Researcher: What are we designing against, and where does the starting binder sit? Please give the sequences too.

Modeller: The target is ribose 1,5-bisphosphate phosphokinase PhnN from Methylovirgula, and the binder is a nanobody. Structures and outcomes here are all computed, never measured, so "better" and "worse" refer to predicted binding. Residues are numbered sequentially along each chain.

Target sequence: MSAWPGIFVCLVGPSGAGKDTLLRLAREKLAVEPGFSFPRRGVTRPPSAHEEHTELGEETFAEGLRDGRFALAWRAHGLGYAIGRDVLPALAAGDVVICNVSRDVIAAARQNFPHVAAVLVTASDHELARRLIARGRETSADIDQRLARNRDVFKHFVADFVIDNSGALPEAAEKLAAILRALRSAERRETAAGSMNNLI
Starting binder sequence: QVQLQESGGGLVQAGGSLRLSCAASGTISALAYMGWYRQAPGKQREWVAGIARTQWTMYADFVKGRFTISRDNAKNTVFLQMNSLKPEDTAVYYCNRNVGLRGRFEAPWGKGTQVTVSS

Folding the sequences together gives this model.
């Protein structure tokens, strides 16, 4: 048992970066290892055969916000997103908890969770465009605008860790798993804050 | 520079109660997650309880319902109500604000407040 509370890992990055795929692959690599938790998000979107989220009705989401039922909640892309309070026992037990969240949510996460890390997943503009085209819902002009906005949004974003997912998925997934293992292994040791501040 | 000042400790008999306070001075965001920690002689500092800006709480397993953390955001103050105290709760108690990775803390640790529970 850890002498410290756990850490909530915000997996962030532009659309098309492959965050959900990397998360699934890392979960598989870590499946037999203790100390990791991969909560599903609640999303106000109709059910889909291939979604790794829990569907929330819009009414259930609105009630949950009013009643304080979510550990974290946000809106993006016309949808509501929530992470349930069931992550709290995992954090109290010292687990590394990771979820795909919007970059805009990191500040709120730091107000609600004991420790927070940000992991940014990137890919080249070429690769992002290719993946967005393959999804088939945007025009070329929409894709160009989205890439430009993503570049602007992430230009000065400072993450604790960065994973480049422009190449082979297994390599990027191994990097994510290694980061999560490192975070699990880092006992929250008391350090003289002054002597260890040199790391950041 | 932010300073944290703990108070409310003392000597009590087993089964007794104490209420600890943590006041923040200087410029500090009252909107952050705050925690109580304790350190017994010869042991590492350990987490006791935490409270989100939005008022919900987490507790270490050993608390088992005996302690209640609360906060007054307007006064930049966090409290720990300790009931049903046991001799093993004897320690110096500290508060702090968690920041980022690996147990990083926003403020230097204060002097803490001594809690001594006699049998």
């Amino acid at each position: 048992m850890s002498a410290w509370p756990g850490i909530f890992v915000c997996l962030v990055g532009p659309s098309g970066a492959g965050k959900d795929t990397l998360l699934r692959l890392a979960r598989e690599k870590l499946a037999v290892e203790p100390g990791f938790s991969f909560p599903r998000r609640g999303v106000t979107r109709p059910p889909s055969a291939h979604e790794e989220h829990t569907e929330l009705g819009e009414e259930t989401f609105a009630e949950g916000l009013r009643d304080g039922r979510f550990a974290l909640a946000w809106r993006a892309h016309g949808l509501g997103y929530a992470i349930g309070r069931d992550v709290l026992p995992a954090l109290a037990a010292g687990d590394v908890v990771i979820c795909n969240v919007s970059r805009d949510v990191i500040a709120a996460a730091r107000q609600n969770f004991p420790h927070v890390a940000a992991v940014l997943v990137t890919a080249s503009d070429h690769e992002l465009a290719r993946r967005l085209i393959a999804r088939g819902r945007e025009t070329s002009a929409d894709i160009d605008q989205r890439l430009a906005r993503n570049r602007d949004v992430f230009k000065h974003f400072v993450a604790d860790f960065v994973i480049d997912n422009s190449g082979a998925l297994p390599e990027a997934a191994e990097k994510l798993a290694a980061i999560l293992r490192a975070l699990r292994s880092a006992e929250r040791r008391e350090t003289a804050a002054g002597s260890m501040n040199n790391l950041i | 520079q932010v300073q944290l000042q703990e108070s409310g400790g003392g000597l009590v008999q087993a089964g007794g109660s104490l209420r600890l306070s943590c006041a923040a001075s200087g410029t500090i965001s009252a909107l952050a997650y705050m925690g109580w920690y304790r350190q017994a002689p010869g042991k590492q500092r350990e987490w006791v309880a935490g409270i989100a800006r939005t008022q919900w709480t987490m507790y270490a397993d050993f608390v088992k319902g005996r302690f209640t953390i609360s906060r007054d955001n307007a006064k930049n103050t966090v409290f720990l109500q300790m009931n049903s105290l046991k001799p093993e709760d004897t320690a110096v108690y500290y508060c702090n604000r968690n920041v980022g990775l690996r147990g990083r803390f926003e403020a230097p640790w204060g002097k803490g407040t001594q809690v001594t529970v006699s049998s």

In the starting model, CDR1 and CDR2 lie along the target's 110–114 loop and the helix carrying R85, L88 and A92. Binder Y33 rests on target F113 and P114, R53 pairs backbone to backbone with Q111, T54 hydrogen-bonds with N112, and W56 covers F70, A71, R85 and L88. In CDR3, the N98 side chain hydrogen-bonds to the backbone of P114, and L101 sits against A117, D160 and F161. Framework residues W47 and Y37 meet the target's N-terminal stretch, at A3, W4 and P5.

Researcher: We need to decide which designs to keep. Should the T54N/G103D variant, with one substitution in CDR2 and one in CDR3, bind the target worse than the starting design?

Modeller: No, it is predicted to bind better, so it becomes the running best. The substituted positions don't show why: N54 only grazes N112, where T54 had a hydrogen bond, and D103 has no lasting contact. The binder shifts, however, and the N98 side chain now hydrogen-bonds to the backbone of R110 and F113. M58 loses L88, and G100 loses its backbone bond to H115. The new N98 bonds may explain the gain, but the two substitutions can't be separated.

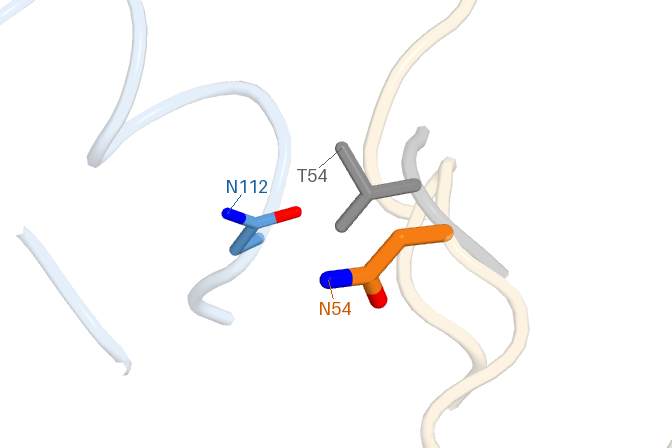
T54N in close-up, old side chain gray, new one orange, with target residue N112 in blue. The close-ups each come from a single predicted structure, whose polar contacts are dashed; only those that persist from model to model count as bonds in the text.

Researcher: Does binding survive R53L/Y59V/F105Y intact? The first two are in or beside CDR2, the third in CDR3.

Modeller: No, it is predicted to weaken, so the running best stays. R53 pairs with Q111 through its backbone and also lies against it. L53 keeps the backbone pairing but loses the side-chain contact. Position 59 touches A92 only lightly either way, and Y105 makes just glancing contacts around E190 and A192. Leucine gives up arginine's charge and reach, which may matter, but three changes came together and none can be singled out.

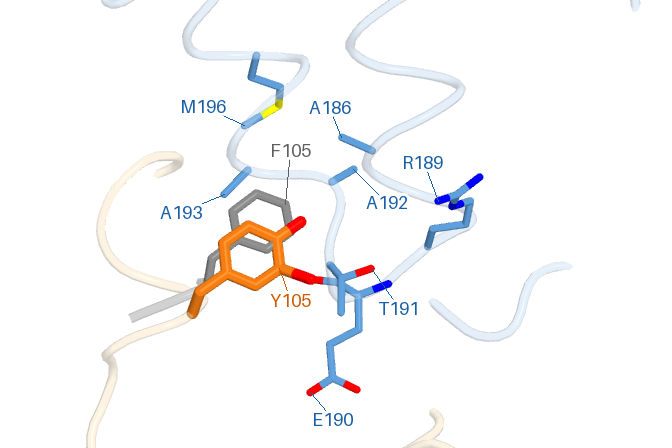
F105Y in close-up, with target residues A186, E190 and A192 among those drawn.

Researcher: Assume Y33F/R104Y/F105Y were introduced, one substitution in CDR1 and two in CDR3. Is binding to the target predicted to drop?

Modeller: Yes, it is predicted to drop by a large margin, and the running best is kept. In that design Y33 lies on F113 and P114 and pairs with Q111 through its backbone, while R104 and F105 only skim W4 and E190. The model can't place the new variant reliably on the target, so there are no trustworthy new contacts to compare. The cause stays open among the three.

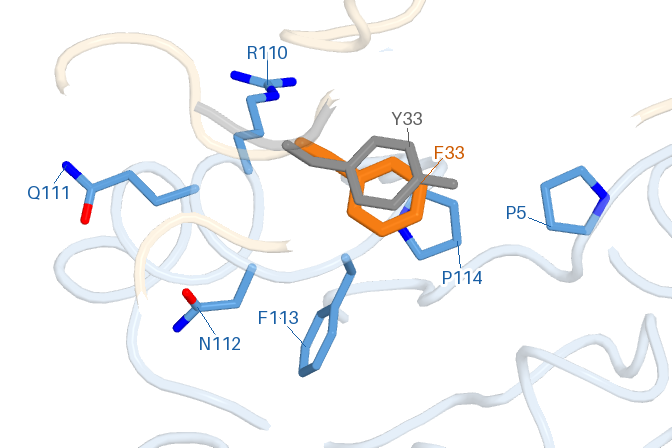
Y33F laid onto the earlier design's pose, with target residues Q111, N112, F113 and P114 among those drawn.

Researcher: Consider R53P in CDR2. Does it raise, lower, or preserve binding to the target?

Modeller: It is predicted to preserve it, at about the same level, so the running best doesn't change. R53 had its backbone pairing and side-chain contact with Q111; P53 merely brushes Q111 and N112. Proline has no backbone N–H to offer, which fits the lost pairing. M58 settles onto L88 again, and that may offset the loss.

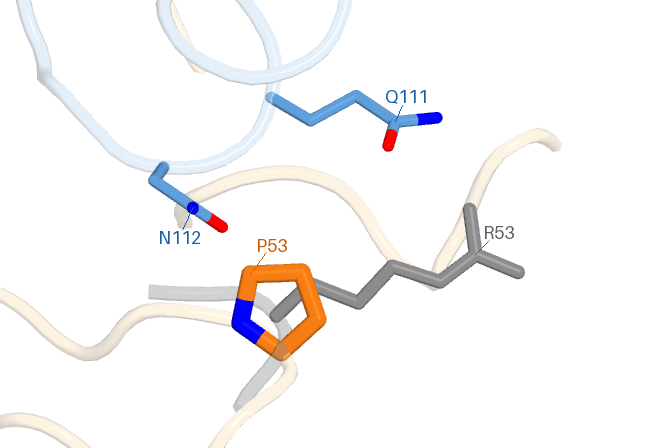
R53P in close-up beside target residues Q111 and N112.

Researcher: Next is Y33F/W56E/F105W, one substitution in each CDR. Does binding rise?

Modeller: No, it is predicted to fall, and the running best stands. F33 still covers F113 and P114 and adds N112, but its backbone pairing with Q111 is gone. W56 lay over A71, R85 and L88; E56 forms a salt bridge with R85 and keeps only L88 beside it. W105 gains contact with E190. N98 loses its bonds to the backbone of R110 and F113, a plausible reason for the decline, though the three substitutions can't be told apart.

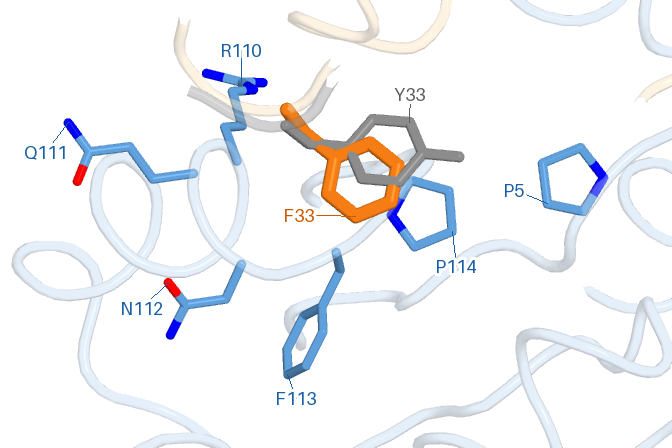
Y33F in close-up, with target residues Q111, N112, F113 and P114 among those drawn.

Researcher: I'm thinking about N98M in CDR3. Worth it?

Modeller: Probably not; binding is predicted to fall a long way, so N98 stays in the running best. Its side chain hydrogen-bonds to the backbone of R110 and F113 while resting on P114. With M98, the model no longer settles on a reliable interface. Methionine's side chain can't replace the amide's hydrogen bonds, which is the likely reason.

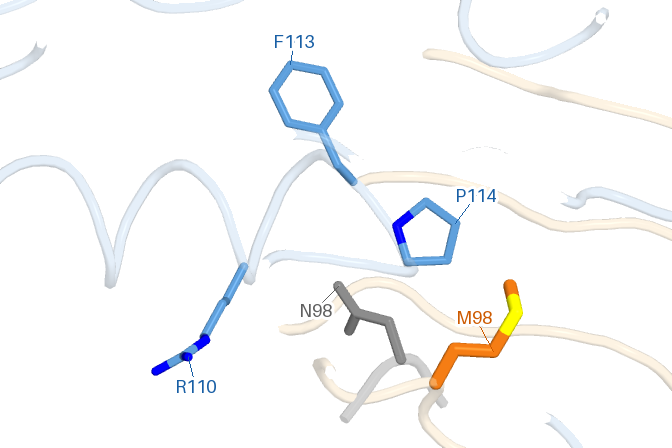
N98M in close-up with target residues R110, F113 and P114.

Researcher: Should the W56Y/F105L variant, changed in CDR2 and CDR3, bind the target worse than the running best?

Modeller: Yes, far worse by prediction, and the running best is retained. Yet Y56 looks well placed: it keeps W56's contacts with A71, R85 and L88, adds F70, and its side chain hydrogen-bonds to the backbone of G68 and F70. L105 has no lasting contact, but F105 had only grazed E190. These contacts don't explain so large a drop, and neither substitution can be blamed alone.

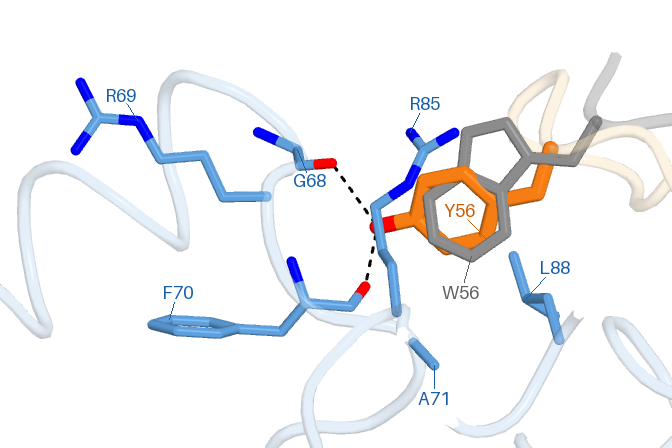
W56Y in close-up, with target residues G68, F70, R85 and L88 among those drawn.

Researcher: Does binding survive W56E on its own?

Modeller: No, it is predicted to weaken severely, so W56 remains. E56 gains a salt bridge with R85 and still touches L88, but W56's contact with A71 is lost. Elsewhere, A32 leaves Q111 and N98 loses its bond to the backbone of R110, while F105 picks up A193. Swapping a broad aromatic for a charged side chain probably costs more here than one salt bridge returns.

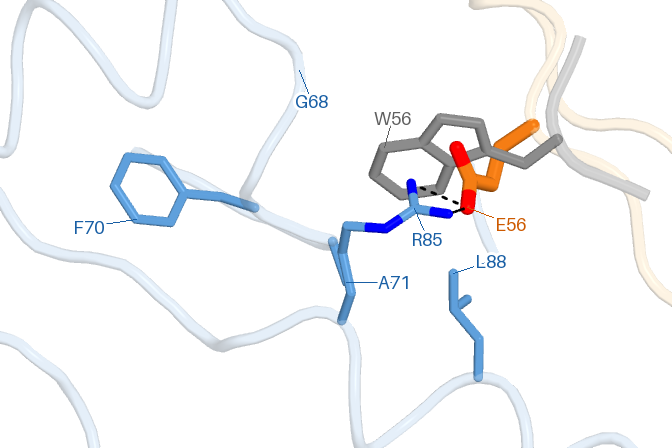
W56E in close-up with target residues G68, F70, A71, R85 and L88.

Researcher: Assume Y33W were introduced in CDR1. Is binding to the target predicted to drop?

Modeller: No, it is predicted to rise, and Y33W joins T54N/G103D in the running best. Y33 covered F113 and P114; W33 covers both, reaches P5 and N112 as well, and keeps the backbone pairing with Q111. N54 now lies against N112 and bonds to it through its own backbone, and M58 reaches L91. Tryptophan's larger aromatic surface is the likely advantage.

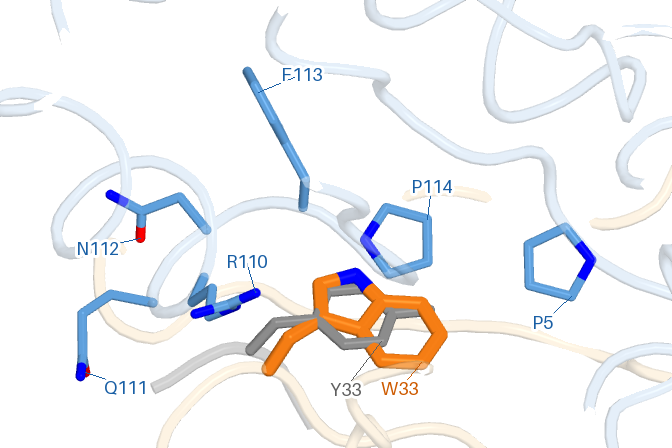
Y33W in close-up, with target residues P5, N112, F113 and P114 among those drawn.

Researcher: Consider E106T, late in CDR3. Does it raise, lower, or preserve binding to the target?

Modeller: It is predicted to preserve it, so the running best is unchanged. Neither E106 nor T106 has a lasting contact with the target, which fits the level result. The one difference is that framework residue E46 leaves A3.

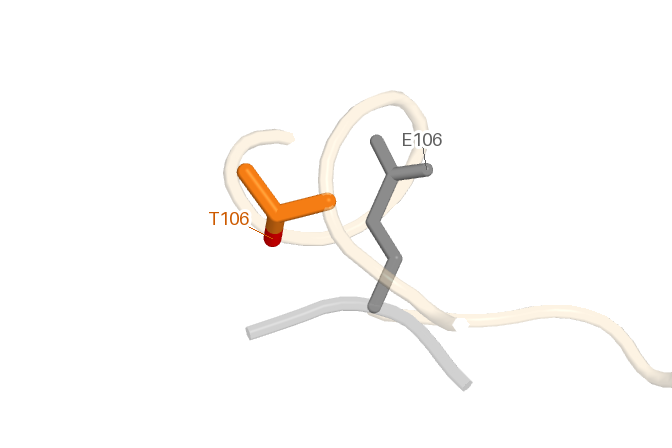
E106T, with the old binder laid onto the new pose and no target residue close enough to be drawn.

Researcher: N98 again, now as N98Q. Does binding rise?

Modeller: No, it is predicted to fall sharply, so N98 is kept. Q98 still rests on P114 but loses the hydrogen bonds to the backbone of R110 and F113. The binder also shifts, and W33 gives up P5 and its pairing with Q111. Glutamine carries the same amide on a longer side chain, so size as well as polarity seems to matter here.

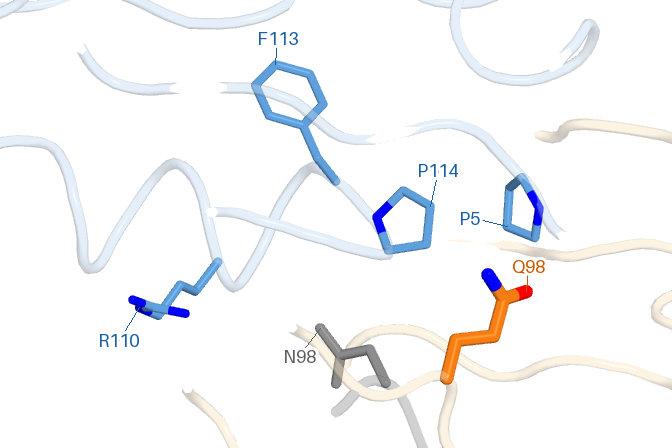
N98Q in close-up with target residues P5, R110, F113 and P114.

Researcher: I'm thinking about F105V in CDR3. Worth it?

Modeller: Probably not; binding is predicted to fall, and F105 stays in the running best. The contacts don't say why: neither side chain holds a lasting one, and L101 even gains D160. Valine is smaller and not aromatic, but no lost contact ties that to the result.

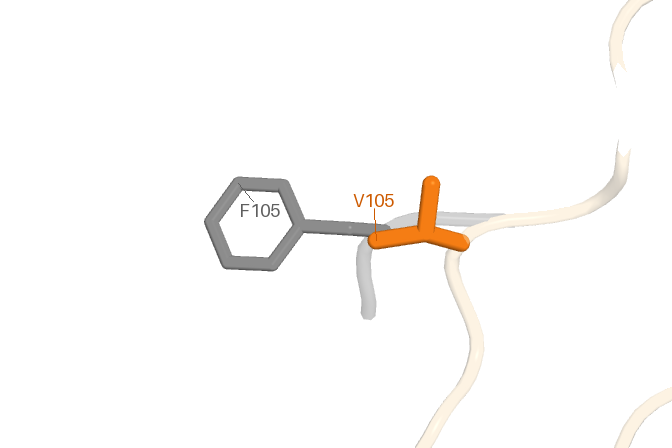
F105V in close-up, with no target residue close enough to be drawn.

Researcher: Should the A32G/W56N/E106T variant, with one substitution in each CDR, bind the target worse than the running best?

Modeller: No, it is predicted to bind better, and all three substitutions are carried forward. W56 covered A71, R85, L88 and N112. N56 keeps L88, and its side chain hydrogen-bonds with R85 and to the backbone of F70. The N54 side chain gains bonds to N112 and to the backbone of A71, and M58 regains L88. G32 only skims Q111, where A32 had rested. Asparagine may suit this spot by being polar without a charge. E106T was level alone, but W56N and A32G can't be separated.

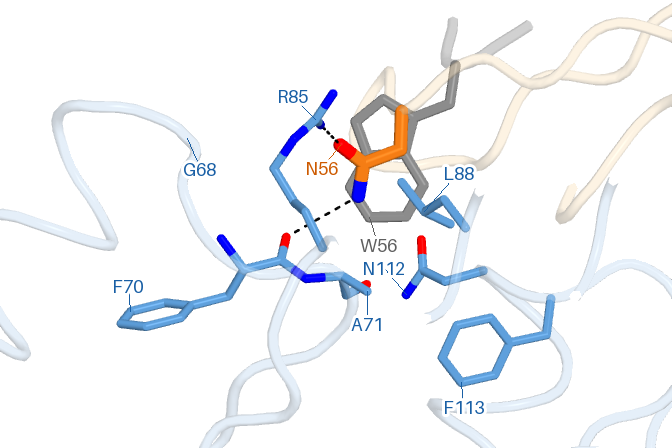
W56N in close-up, with target residues F70, A71, R85 and L88 among those drawn.

Researcher: Does binding survive R53N/L101Y intact, with changes in CDR2 and CDR3?

Modeller: Yes, it is predicted to hold at about the same level, so the running best stays as it is. N53 keeps every contact R53 had: the backbone pairing and side-chain contact with Q111, and the backbone bond to N112. L101 sits among I7, D160, F161, L183 and M196; Y101 keeps all but M196 and adds A117. Both are sizeable side chains that can fill this largely greasy site, which probably explains the tie.

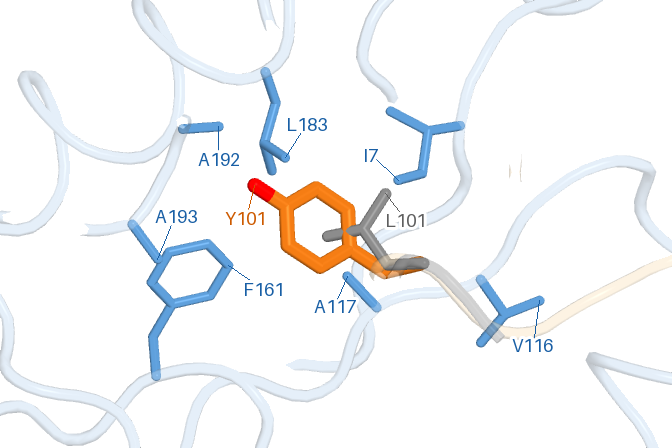
L101Y in close-up, with target residues I7, A117, F161 and L183 among those drawn.

Researcher: Assume V99G were introduced in CDR3. Is binding to the target predicted to drop?

Modeller: No, it is predicted to stay level, and the running best is kept. V99 has no lasting contact, and G99 only skims P114 and H115, so little is at stake. Nearby, R104 gains W4 while W109 loses it.

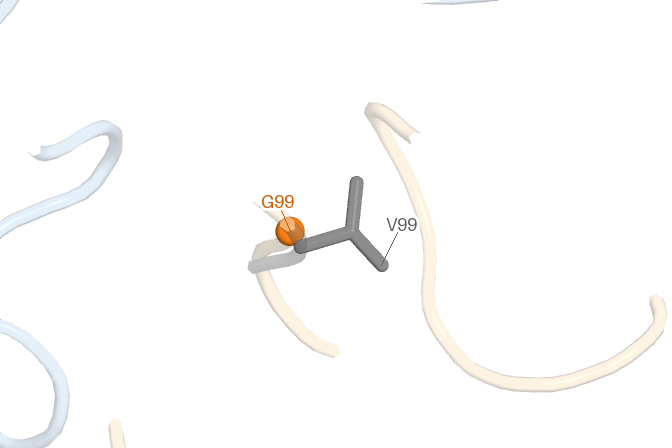
V99G in close-up, with no target residue close enough to be drawn.

Researcher: Which design finishes as the overall best?

Modeller: The one carrying A32G, Y33W, T54N, W56N, G103D and E106T, predicted to bind far better than the starting design.

Final binder sequence: QVQLQESGGGLVQAGGSLRLSCAASGTISALGWMGWYRQAPGKQREWVAGIARNQNTMYADFVKGRFTISRDNAKNTVFLQMNSLKPEDTAVYYCNRNVGLRDRFTAPWGKGTQVTVSS

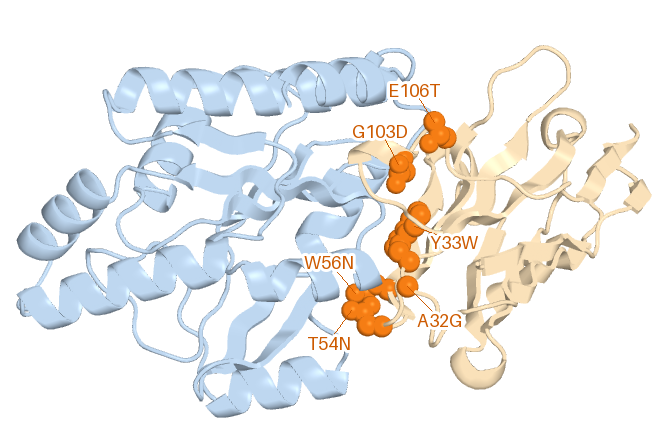
The whole final complex, target pale blue and binder pale orange, with the side chains that differ from the start as orange spheres.

Researcher: So what does this target want from a binder?

Modeller: The predictions favor a broad aromatic at 33, lying over N112, F113 and P114. Tryptophan improves on tyrosine there, while phenylalanine appears only in losing combinations. They favor asparagine at 98, whose side chain bonds to the backbone of R110 and F113; methionine and glutamine each fail badly alone.

At 56, near R85 and L88, avoid glutamate. Asparagine is favored, though it arrived with A32G, and tyrosine failed only alongside F105L. Asparagine at 54 serves N112 and the backbone of A71 in the final model, though it came in with G103D. Position 101 wants a large side chain, leucine or tyrosine, against I7, F161 and L183.

Keep phenylalanine at 105: valine alone is predicted to be worse, and the other replacements appear only in losing combinations. Position 53 is more forgiving, since proline holds level alone and asparagine does so beside L101Y, though leucine sits in a losing combination. Positions 99 and 106 have little contact and tolerate the changes tried, so they offer little to gain.